# Designing an antibody Fv against ParB

The target is the chromosome partitioning protein ParB from Alphaproteobacteria, possibly a single domain of it: MMNEVLVRLDEIYVPVKLRKTLDEAEIEKIAESVMAEEAQRPVQVRQGKGRYVLISGLNQLEAVRALGEDTIQALIVQARRT

The starting Fv, with heavy (H:) and light (L:) chains each numbered sequentially: VH: QVQLQESGPGLVKPSETLSLTCTVSGGSIESRIAFWGWIRQPPGKGLEWIGSIHFTGSTNYNPSLKSRVTISVDTSKNQFSLKMNSMTAADTAVYYCARIIFLHIYVDGASIYPWINYWGQGTLVTVSS VL: QSALTQPPSVSGAPGQRVAISCTGSSANIGAGNAVHWYQQLPRTAPKLLIYGDDLRPSGVPDRFSGSQSGTSASLVITGLQPEDEADYFCQSYDSSLNANVFGTGTKVTVL

Predicted structure:
Amino acid sequence: MMNEVLVRLDEIYVPVKLRKTLDEAEIEKIAESVMAEEAQRPVQVRQGKGRYVLISGLNQLEAVRALGEDTIQALIVQARRT
Amino acid sequence: QVQLQESGPGLVKPSETLSLTCTVSGGSIESRIAFWGWIRQPPGKGLEWIGSIHFTGSTNYNPSLKSRVTISVDTSKNQFSLKMNSMTAADTAVYYCARIIFLHIYVDGASIYPWINYWGQGTLVTVSS
Amino acid sequence: QSALTQPPSVSGAPGQRVAISCTGSSANIGAGNAVHWYQQLPRTAPKLLIYGDDLRPSGVPDRFSGSQSGTSASLVITGLQPEDEADYFCQSYDSSLNANVFGTGTKVTVL
């Protein structure tokens, strides 16, 4: 069972390859869902050097940031091969 | 889908105040990620950002126009408004309301804010005696 | 006042490639602020064409592409169509002015 943990937003690095997944309409929908206290998917991160690296969930991350939160629920996934 | 519609007089006398209203439909003006803006375009010329307002009342104005511009929001009517004082012939333009996405998004150190995702149809305002 | 410079016009025959430059400064594009592009068809409101330098909203054909380098950006239209005849404006954020700034506009003519 993967661990869901709270991770600080400023500890998450967003790699350039996720840029194409950005969708402002989805960000706004997620922000509304968070304010309505609906269940949220955790973002996926891996441990990087000094910071976590975002694997998926850019729109979720940005919605949480737009709401002024300092932390987000995250699943820490293993790097490839271990 | 969000839609924006300008309303107000098309003719304003010199030295008087322009007053325009933008009605937001298909979505709420109470958006955490959007600002509501005014942009103008003199006939045959380019675009000039006038200013914007967040639904909480926070404003940002073009420094060149700030002394004569007031933008306000009425969340109960899903509307926002522009007032521009001391109109002259140089202020003759098509005035657009707009939805501006203002997120501080950083991907690999690059910022992509702000951009305009929806524009109103525009309303021509002529300043003439 | 606009802080971004564009050529006043460019032209091409149908099927050709045209490029539109957008030149800014260290206060806007050079500060790492993304460039957005708007298409304005005759007698219509502008419409978002490209945001975040190179991202296309849903419904924008892939023959429109954007790029950014240094203090400049570029919009490229490949496979030019008669319906692409319009005015095109770039836009960025100017960090020194704390203001949205637009390019001077480029008229694309299809020959």

Every structure and every effect on binding described here is a computed prediction, not a measurement.

## Step 1: H:Ile112 and L:Leu55

With arginine in place of H:Ile112 and phenylalanine in place of L:Leu55, binding is expected to decrease relative to the starting design. That design remains the reference, meaning the best so far, on which each step builds.

H:Ile112 grazes the target's Arg19 and Leu22, while L:Leu55 rests against both and Lys20. The variant has no reliable pose. Repulsion between the new arginine and Arg19 is plausible, but so is crowding by the ring.

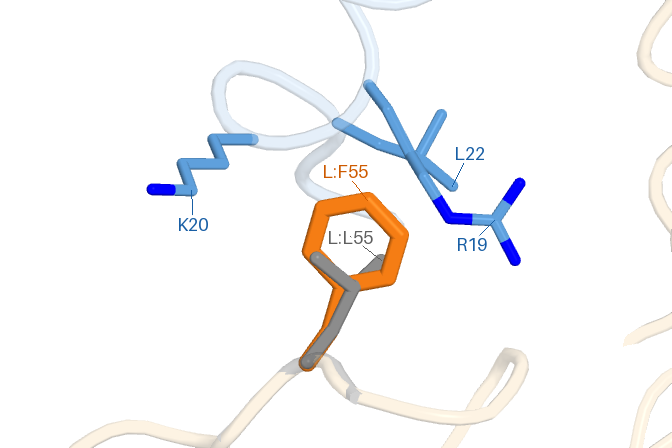
Phenylalanine (orange) in place of L:Leu55 (gray), overlaid on the reference pose, with the target's Arg19, Lys20 and Leu22 in blue. Each close-up shows one of several predicted models, with close polar atoms joined by dashes; the text follows the consensus of the predictions, so the two can differ.

## Step 2: H:Ile101 and H:Val107

Versus the reference, the variant with arginine in place of H:Ile101 and methionine in place of H:Val107 is probably the weaker binder, and it is dropped.

H:Ile101 lies against the target's Glu24, and H:Val107 against its Val14, Val16 and Arg19. Arginine could in principle pair with Glu24, but no trustworthy pose emerges. One or both sites may prefer a compact, branched side chain.

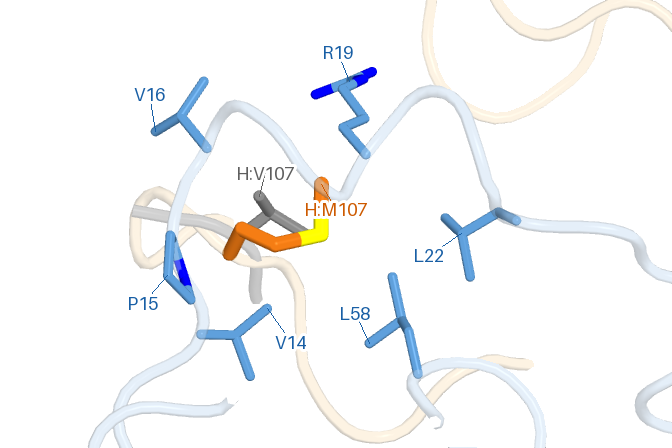
Methionine in place of H:Val107, near the target's Val14, Val16 and Arg19.

## Step 3: H:Ser31, H:Arg99 and H:Val107

If the binder is given aspartate in place of H:Ser31, glutamine in place of H:Arg99 and asparagine in place of H:Val107, it is predicted to bind worse. The reference stands.

H:Ser31 hydrogen-bonds to the target's Glu28, and H:Arg99 forms salt bridges with Glu24 and Glu28. The variant's pose is uncertain, but it makes the binder more negative opposite an acidic patch and puts a polar amide beside the target's valines. Either could be costly.

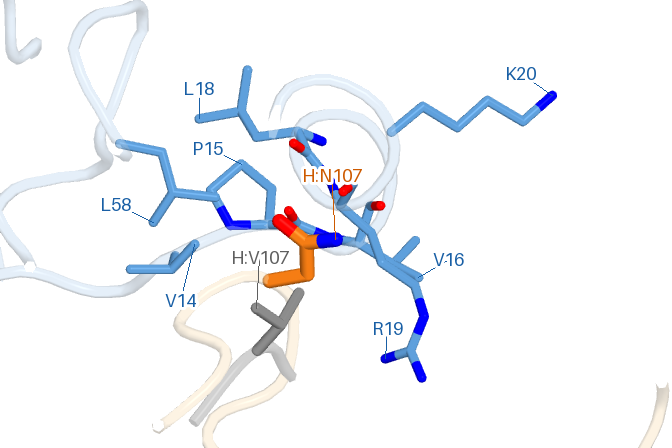
Asparagine in place of H:Val107, overlaid on the reference pose beside the target's Val14, Val16 and Arg19.

## Step 4: H:Arg32 and H:Asp108

Carrying tryptophan in place of H:Arg32 and glutamate in place of H:Asp108, the binder forms a stronger predicted interaction and becomes the reference.

The arginine leans on the target's Leu67; tryptophan covers Met35 as well, a good match for a broad nonpolar ring. Glutamate keeps aspartate's hydrogen bond to the target's Tyr13, backbone pairing with Val14 and contact with Val16. Longer by one carbon, it also presses against Tyr13 and hydrogen-bonds to the Val16 backbone. Either replacement, or both, may explain the gain.

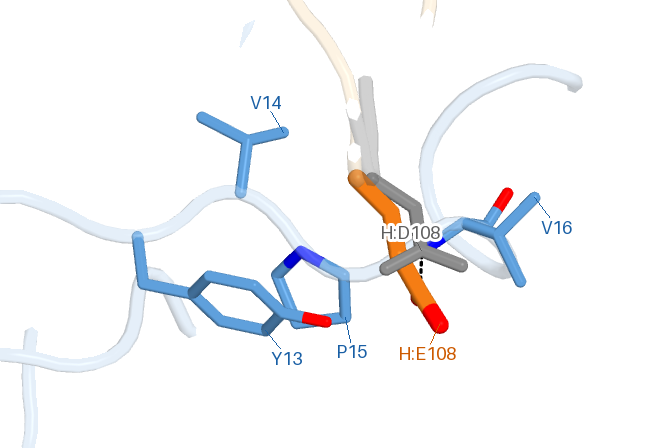
Glutamate in place of H:Asp108, with the target's Tyr13, Val14, Pro15 and Val16.

## Step 5: H:Tyr106 and L:Tyr51

The variant with phenylalanine in place of H:Tyr106 and glycine in place of L:Tyr51 is set against the reference, and its computed binding is inferior. Neither is kept.

Both rings at H:106 only brush the target. Glycine gives up L:Tyr51's light contact with the target's Leu22 and Glu24. Elsewhere, H:Arg99 switches from the target's Glu28 to Glu24, H:Trp115 leaves Glu24, and L:Gly52 loses its hydrogen bond to the target's Arg19. Removing a ring may unsettle its neighbours.

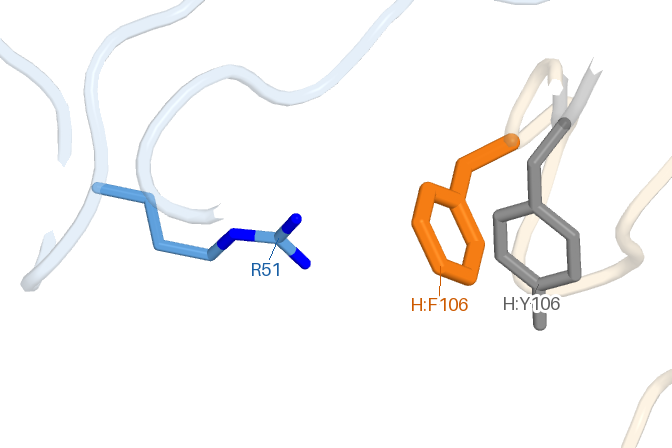
Phenylalanine in place of H:Tyr106, with the target's Arg51.

## Step 6: H:Arg99

Once lysine stands in place of H:Arg99, binding is expected to increase, and this variant becomes the reference.

Both side chains form a salt bridge with the target's Glu28, so the contacts do not explain the gain. Perhaps lysine's smaller charged group fits more comfortably.

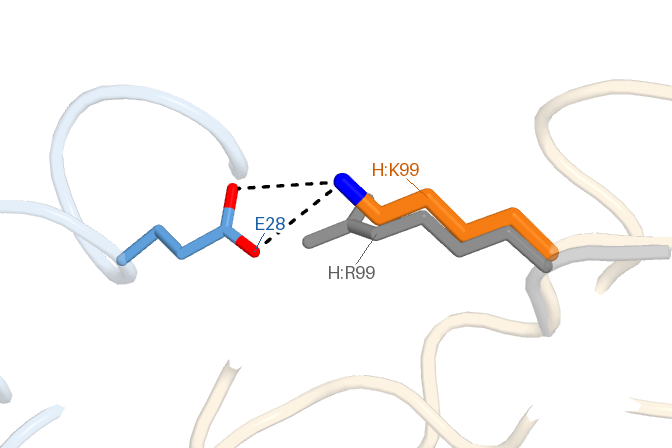
Lysine in place of H:Arg99, with the target's Glu28.

## Step 7: L:Tyr51

Versus the reference, the variant with serine in place of L:Tyr51 is predicted to be much the weaker binder, and it is discarded.

Tyrosine only skims the target's Leu22 and Glu24, and serine makes no lasting contact. Yet H:Lys99 loses its salt bridge, H:Glu108 loses its backbone pairing, and H:Leu103 slides from the target's Ile27 to Leu22. New contacts with the target's Glu28 and Arg65 do not compensate. A longer side chain at L:51 may help hold the whole interface in register.

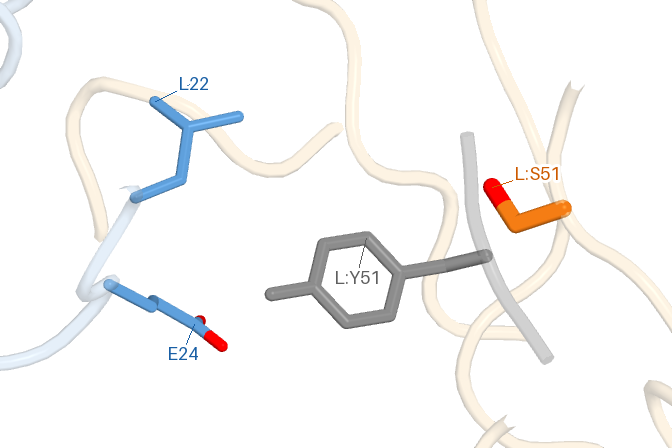
Serine in place of L:Tyr51, with the target's Leu22 and Glu24.

## Step 8: L:Asp53 and L:Asp54

Given proline in place of L:Asp53 and isoleucine in place of L:Asp54, the binder is expected to bind far worse. Both aspartates stay.

L:Asp54 forms a salt bridge with the target's Arg19, which L:Asp53 just reaches. The variant cannot be placed with confidence. Losing negative charge beside Arg19 is a likely cause, though proline may also distort this CDR-L2 loop.

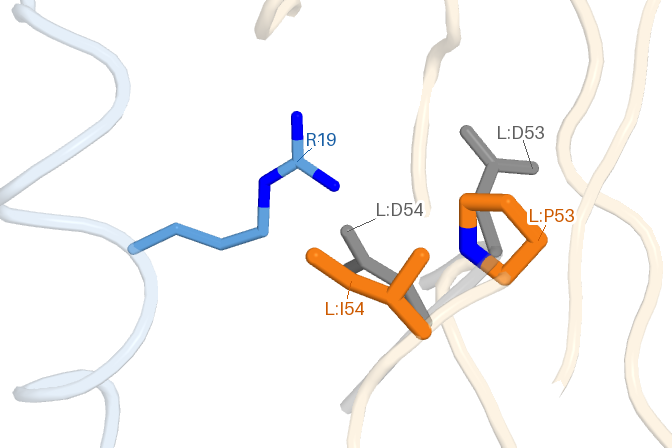
Proline in place of L:Asp53 and isoleucine in place of L:Asp54, with the target's Arg19.

## Step 9: H:Ile33 and H:Ile101

Carrying arginine in place of H:Ile33 and methionine in place of H:Ile101, the binder forms a far weaker modelled interaction, so the reference holds.

The isoleucines sit on a target helix, H:Ile33 against Ile27 and Glu28, and H:Ile101 against Glu24. No dependable pose results. Despite the nearby acids, these sites may need snug packing that long, flexible side chains supply poorly.

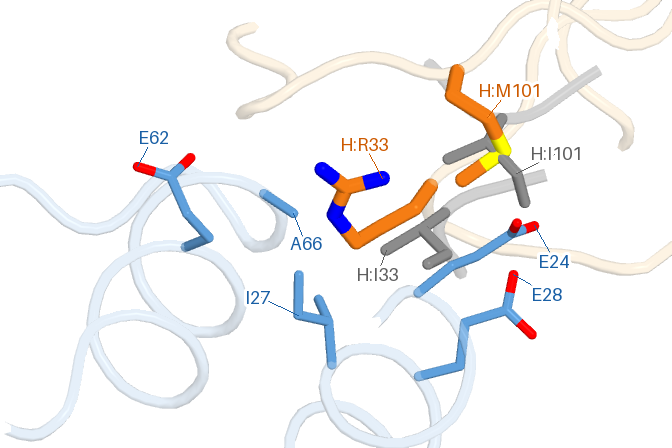
Arginine in place of H:Ile33 and methionine in place of H:Ile101, near the target's Glu24, Ile27 and Glu28.

## Step 10: H:Trp32 and H:Leu103

When the variant with phenylalanine in place of H:Trp32 and valine in place of H:Leu103 is set against the reference, its predicted binding is far inferior. It is dropped.

Phenylalanine still covers the target's Met35 and Leu67, and adds contacts with Ala31 and Glu28. Valine, however, hardly reaches the target's Ile27, where leucine sits firmly. The H:Lys99 salt bridge and H:Glu108's hydrogen bonds to the target backbone also disappear. Shrinking either side chain may shift the binder, even though both remain hydrophobic.

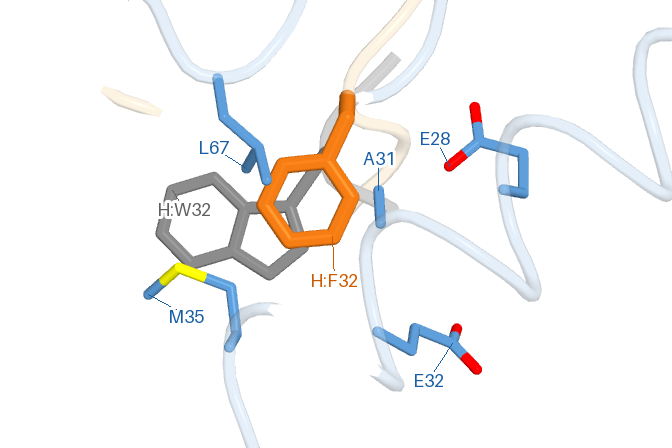
Phenylalanine in place of H:Trp32, near the target's Glu28, Ala31, Met35 and Leu67.

## Step 11: H:Ile105, H:Ile112 and H:Asn117

With threonine in place of H:Ile105, leucine in place of H:Ile112 and tyrosine in place of H:Asn117, binding is expected to fall sharply. None is retained.

In the reference, H:Ile105 nestles against the target's Leu22 and Glu62, H:Ile112 is peripheral, and H:Asn117 hydrogen-bonds to the target's Glu24. The variant's placement is unresolved, leaving reduced nonpolar contact at H:105 and excess bulk at H:117 as possible causes.

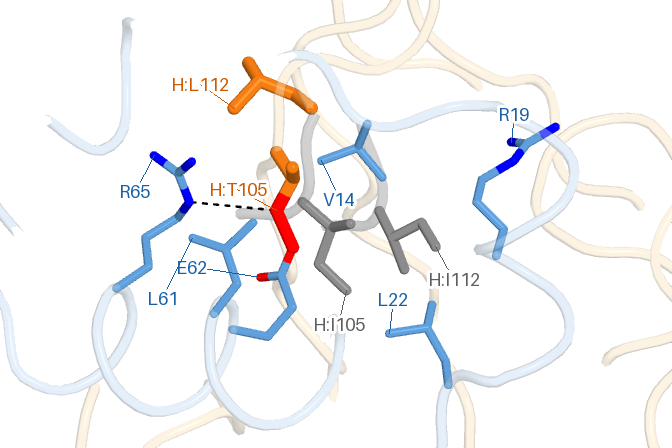
Threonine in place of H:Ile105 and leucine in place of H:Ile112, near the target's Arg19, Leu22 and Glu62.

## Step 12: H:Ile33 and H:Glu108

Versus the reference, the variant with histidine in place of H:Ile33 and phenylalanine in place of H:Glu108 is predicted to be a far weaker binder, and it is set aside.

No convincing pose is found. Phenylalanine cannot reproduce glutamate's side-chain hydrogen bonding at the target's Tyr13, and the more polar histidine may fit poorly against its Ile27. Their separate effects are unknown.

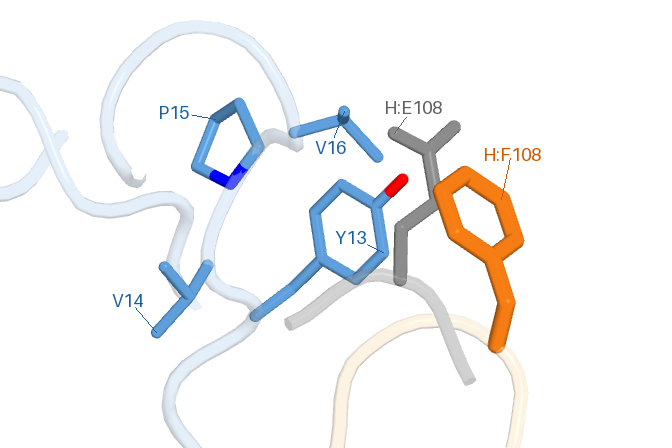
Phenylalanine in place of H:Glu108, with the target's Tyr13, Val14, Pro15 and Val16.

## Step 13: H:Glu30 and H:Tyr106

If the binder is given serine in place of H:Glu30 and histidine in place of H:Tyr106, it is expected to bind better. Both enter the reference.

Before and after, H:30 only grazes the target's Glu32 and H:106 its Val14, so the contacts offer no explanation. Removing a negative charge near Glu32 may ease repulsion, but histidine could also contribute.

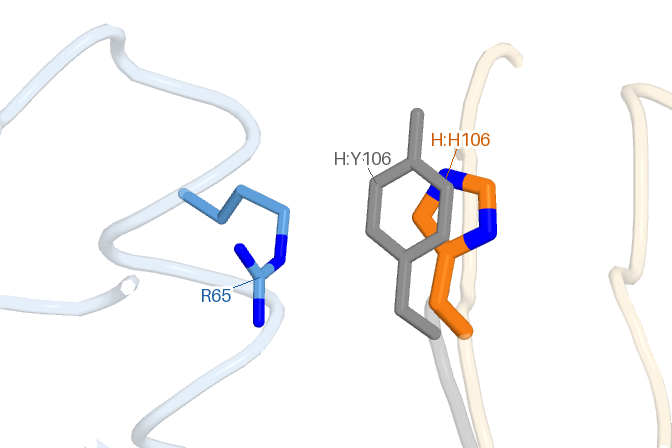
Histidine in place of H:Tyr106, with the target's Arg65.

## Step 14: H:Ala110, H:Ser111 and L:Tyr51

Carrying serine in place of H:Ala110, threonine in place of H:Ser111 and lysine in place of L:Tyr51, the binder forms a stronger computed interaction and becomes the reference.

H:Ser110 now brushes the target's Arg19, while H:111 still makes no steady contact. Lysine turns tyrosine's glancing contact with the target's Glu24 into a salt bridge. Offering both reach and complementary charge, this framework residue is the likeliest contributor, although it is not tested alone.

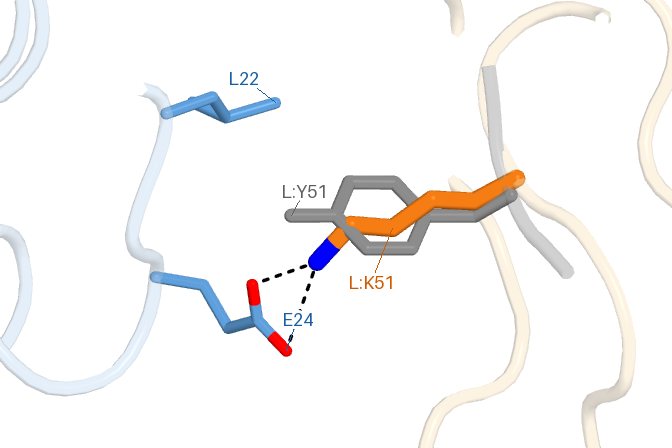
Lysine in place of L:Tyr51, with the target's Leu22 and Glu24.

## Step 15: H:Tyr113

The variant with tryptophan in place of H:Tyr113 is set against the reference, and its predicted binding is about the same. Tyrosine stays.

Neither ring engages the target consistently, which may explain the tolerance. Elsewhere, H:Val107 gains contact with the target's Val16, while H:Trp32 loses contact with its Glu32.

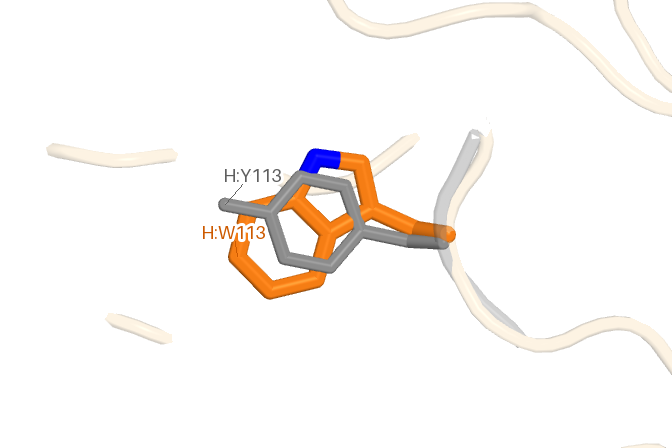
Tryptophan in place of H:Tyr113, with no target residue close enough to draw.

## Step 16: H:Ile105, L:Lys51 and L:Asp53

With leucine in place of H:Ile105, glycine in place of L:Lys51 and glutamate in place of L:Asp53, binding is expected to decrease. The reference is unchanged.

Leucine retains the target's Leu22 and Glu62 and adds Val14 and Leu58. But glycine forfeits the salt bridge to the target's Glu24, and L:Glu53 loses touch with its Arg19. In CDR-H1, H:Ile33 gains packing while H:Ser31 and H:Trp32 lose some. The missing lysine may outweigh the added contacts.

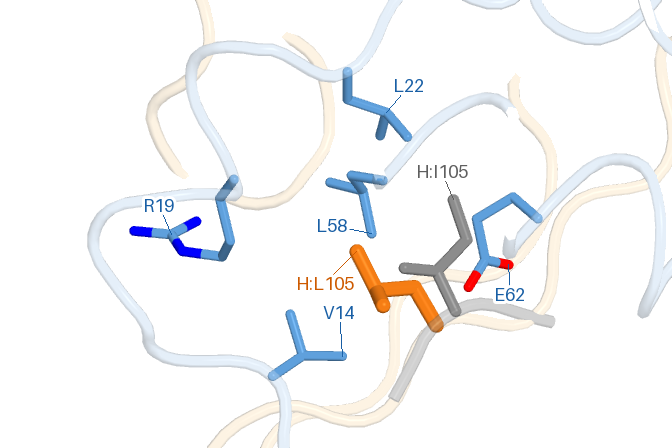
Leucine in place of H:Ile105, near the target's Val14, Leu22, Leu58 and Glu62.

## The resulting design

The best design comes from step 14 and is predicted to bind far better than the start: VH: QVQLQESGPGLVKPSETLSLTCTVSGGSISSWIAFWGWIRQPPGKGLEWIGSIHFTGSTNYNPSLKSRVTISVDTSKNQFSLKMNSMTAADTAVYYCAKIIFLHIHVEGSTIYPWINYWGQGTLVTVSS VL: QSALTQPPSVSGAPGQRVAISCTGSSANIGAGNAVHWYQQLPRTAPKLLIKGDDLRPSGVPDRFSGSQSGTSASLVITGLQPEDEADYFCQSYDSSLNANVFGTGTKVTVL

It carries forward H:Ser30, H:Trp32, H:Lys99, H:His106, H:Glu108, H:Ser110, H:Thr111 and L:Lys51.

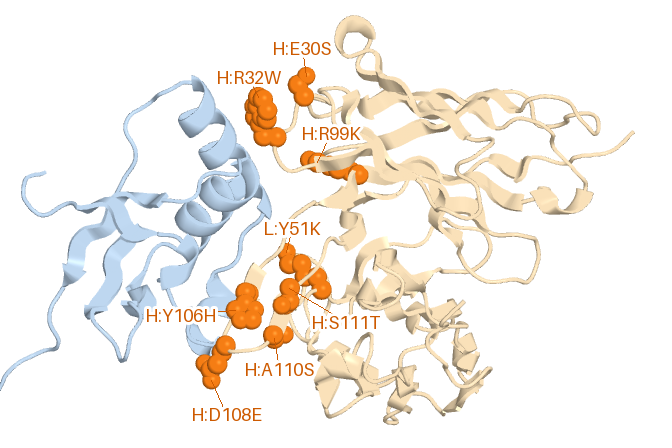
The final complex, with the target pale blue, the binder pale orange and side chains that differ from the start as orange spheres.

## What this target wants

The predictions favor matched charges: lysines at H:99 and L:51 facing the target's Glu28 and Glu24, and aspartate at L:54 facing its Arg19. They also favor hydrogen bonding, from serine at H:31 to the target's Glu28 and from glutamate at H:108 along its Tyr13 to Val16 stretch.

For packing, they favor tryptophan at H:32 over the target's Met35 and Leu67, with branched hydrophobic residues at H:33, H:101, H:103, H:105, H:107 and L:55. Most of these preferences rest on combined replacements and are correspondingly tentative.

The predictions argue against a very small residue at L:51, removing the charges that face the target's Glu28 and Arg19, and putting polar or charged groups at the branched packing positions, even when an opposite charge lies nearby.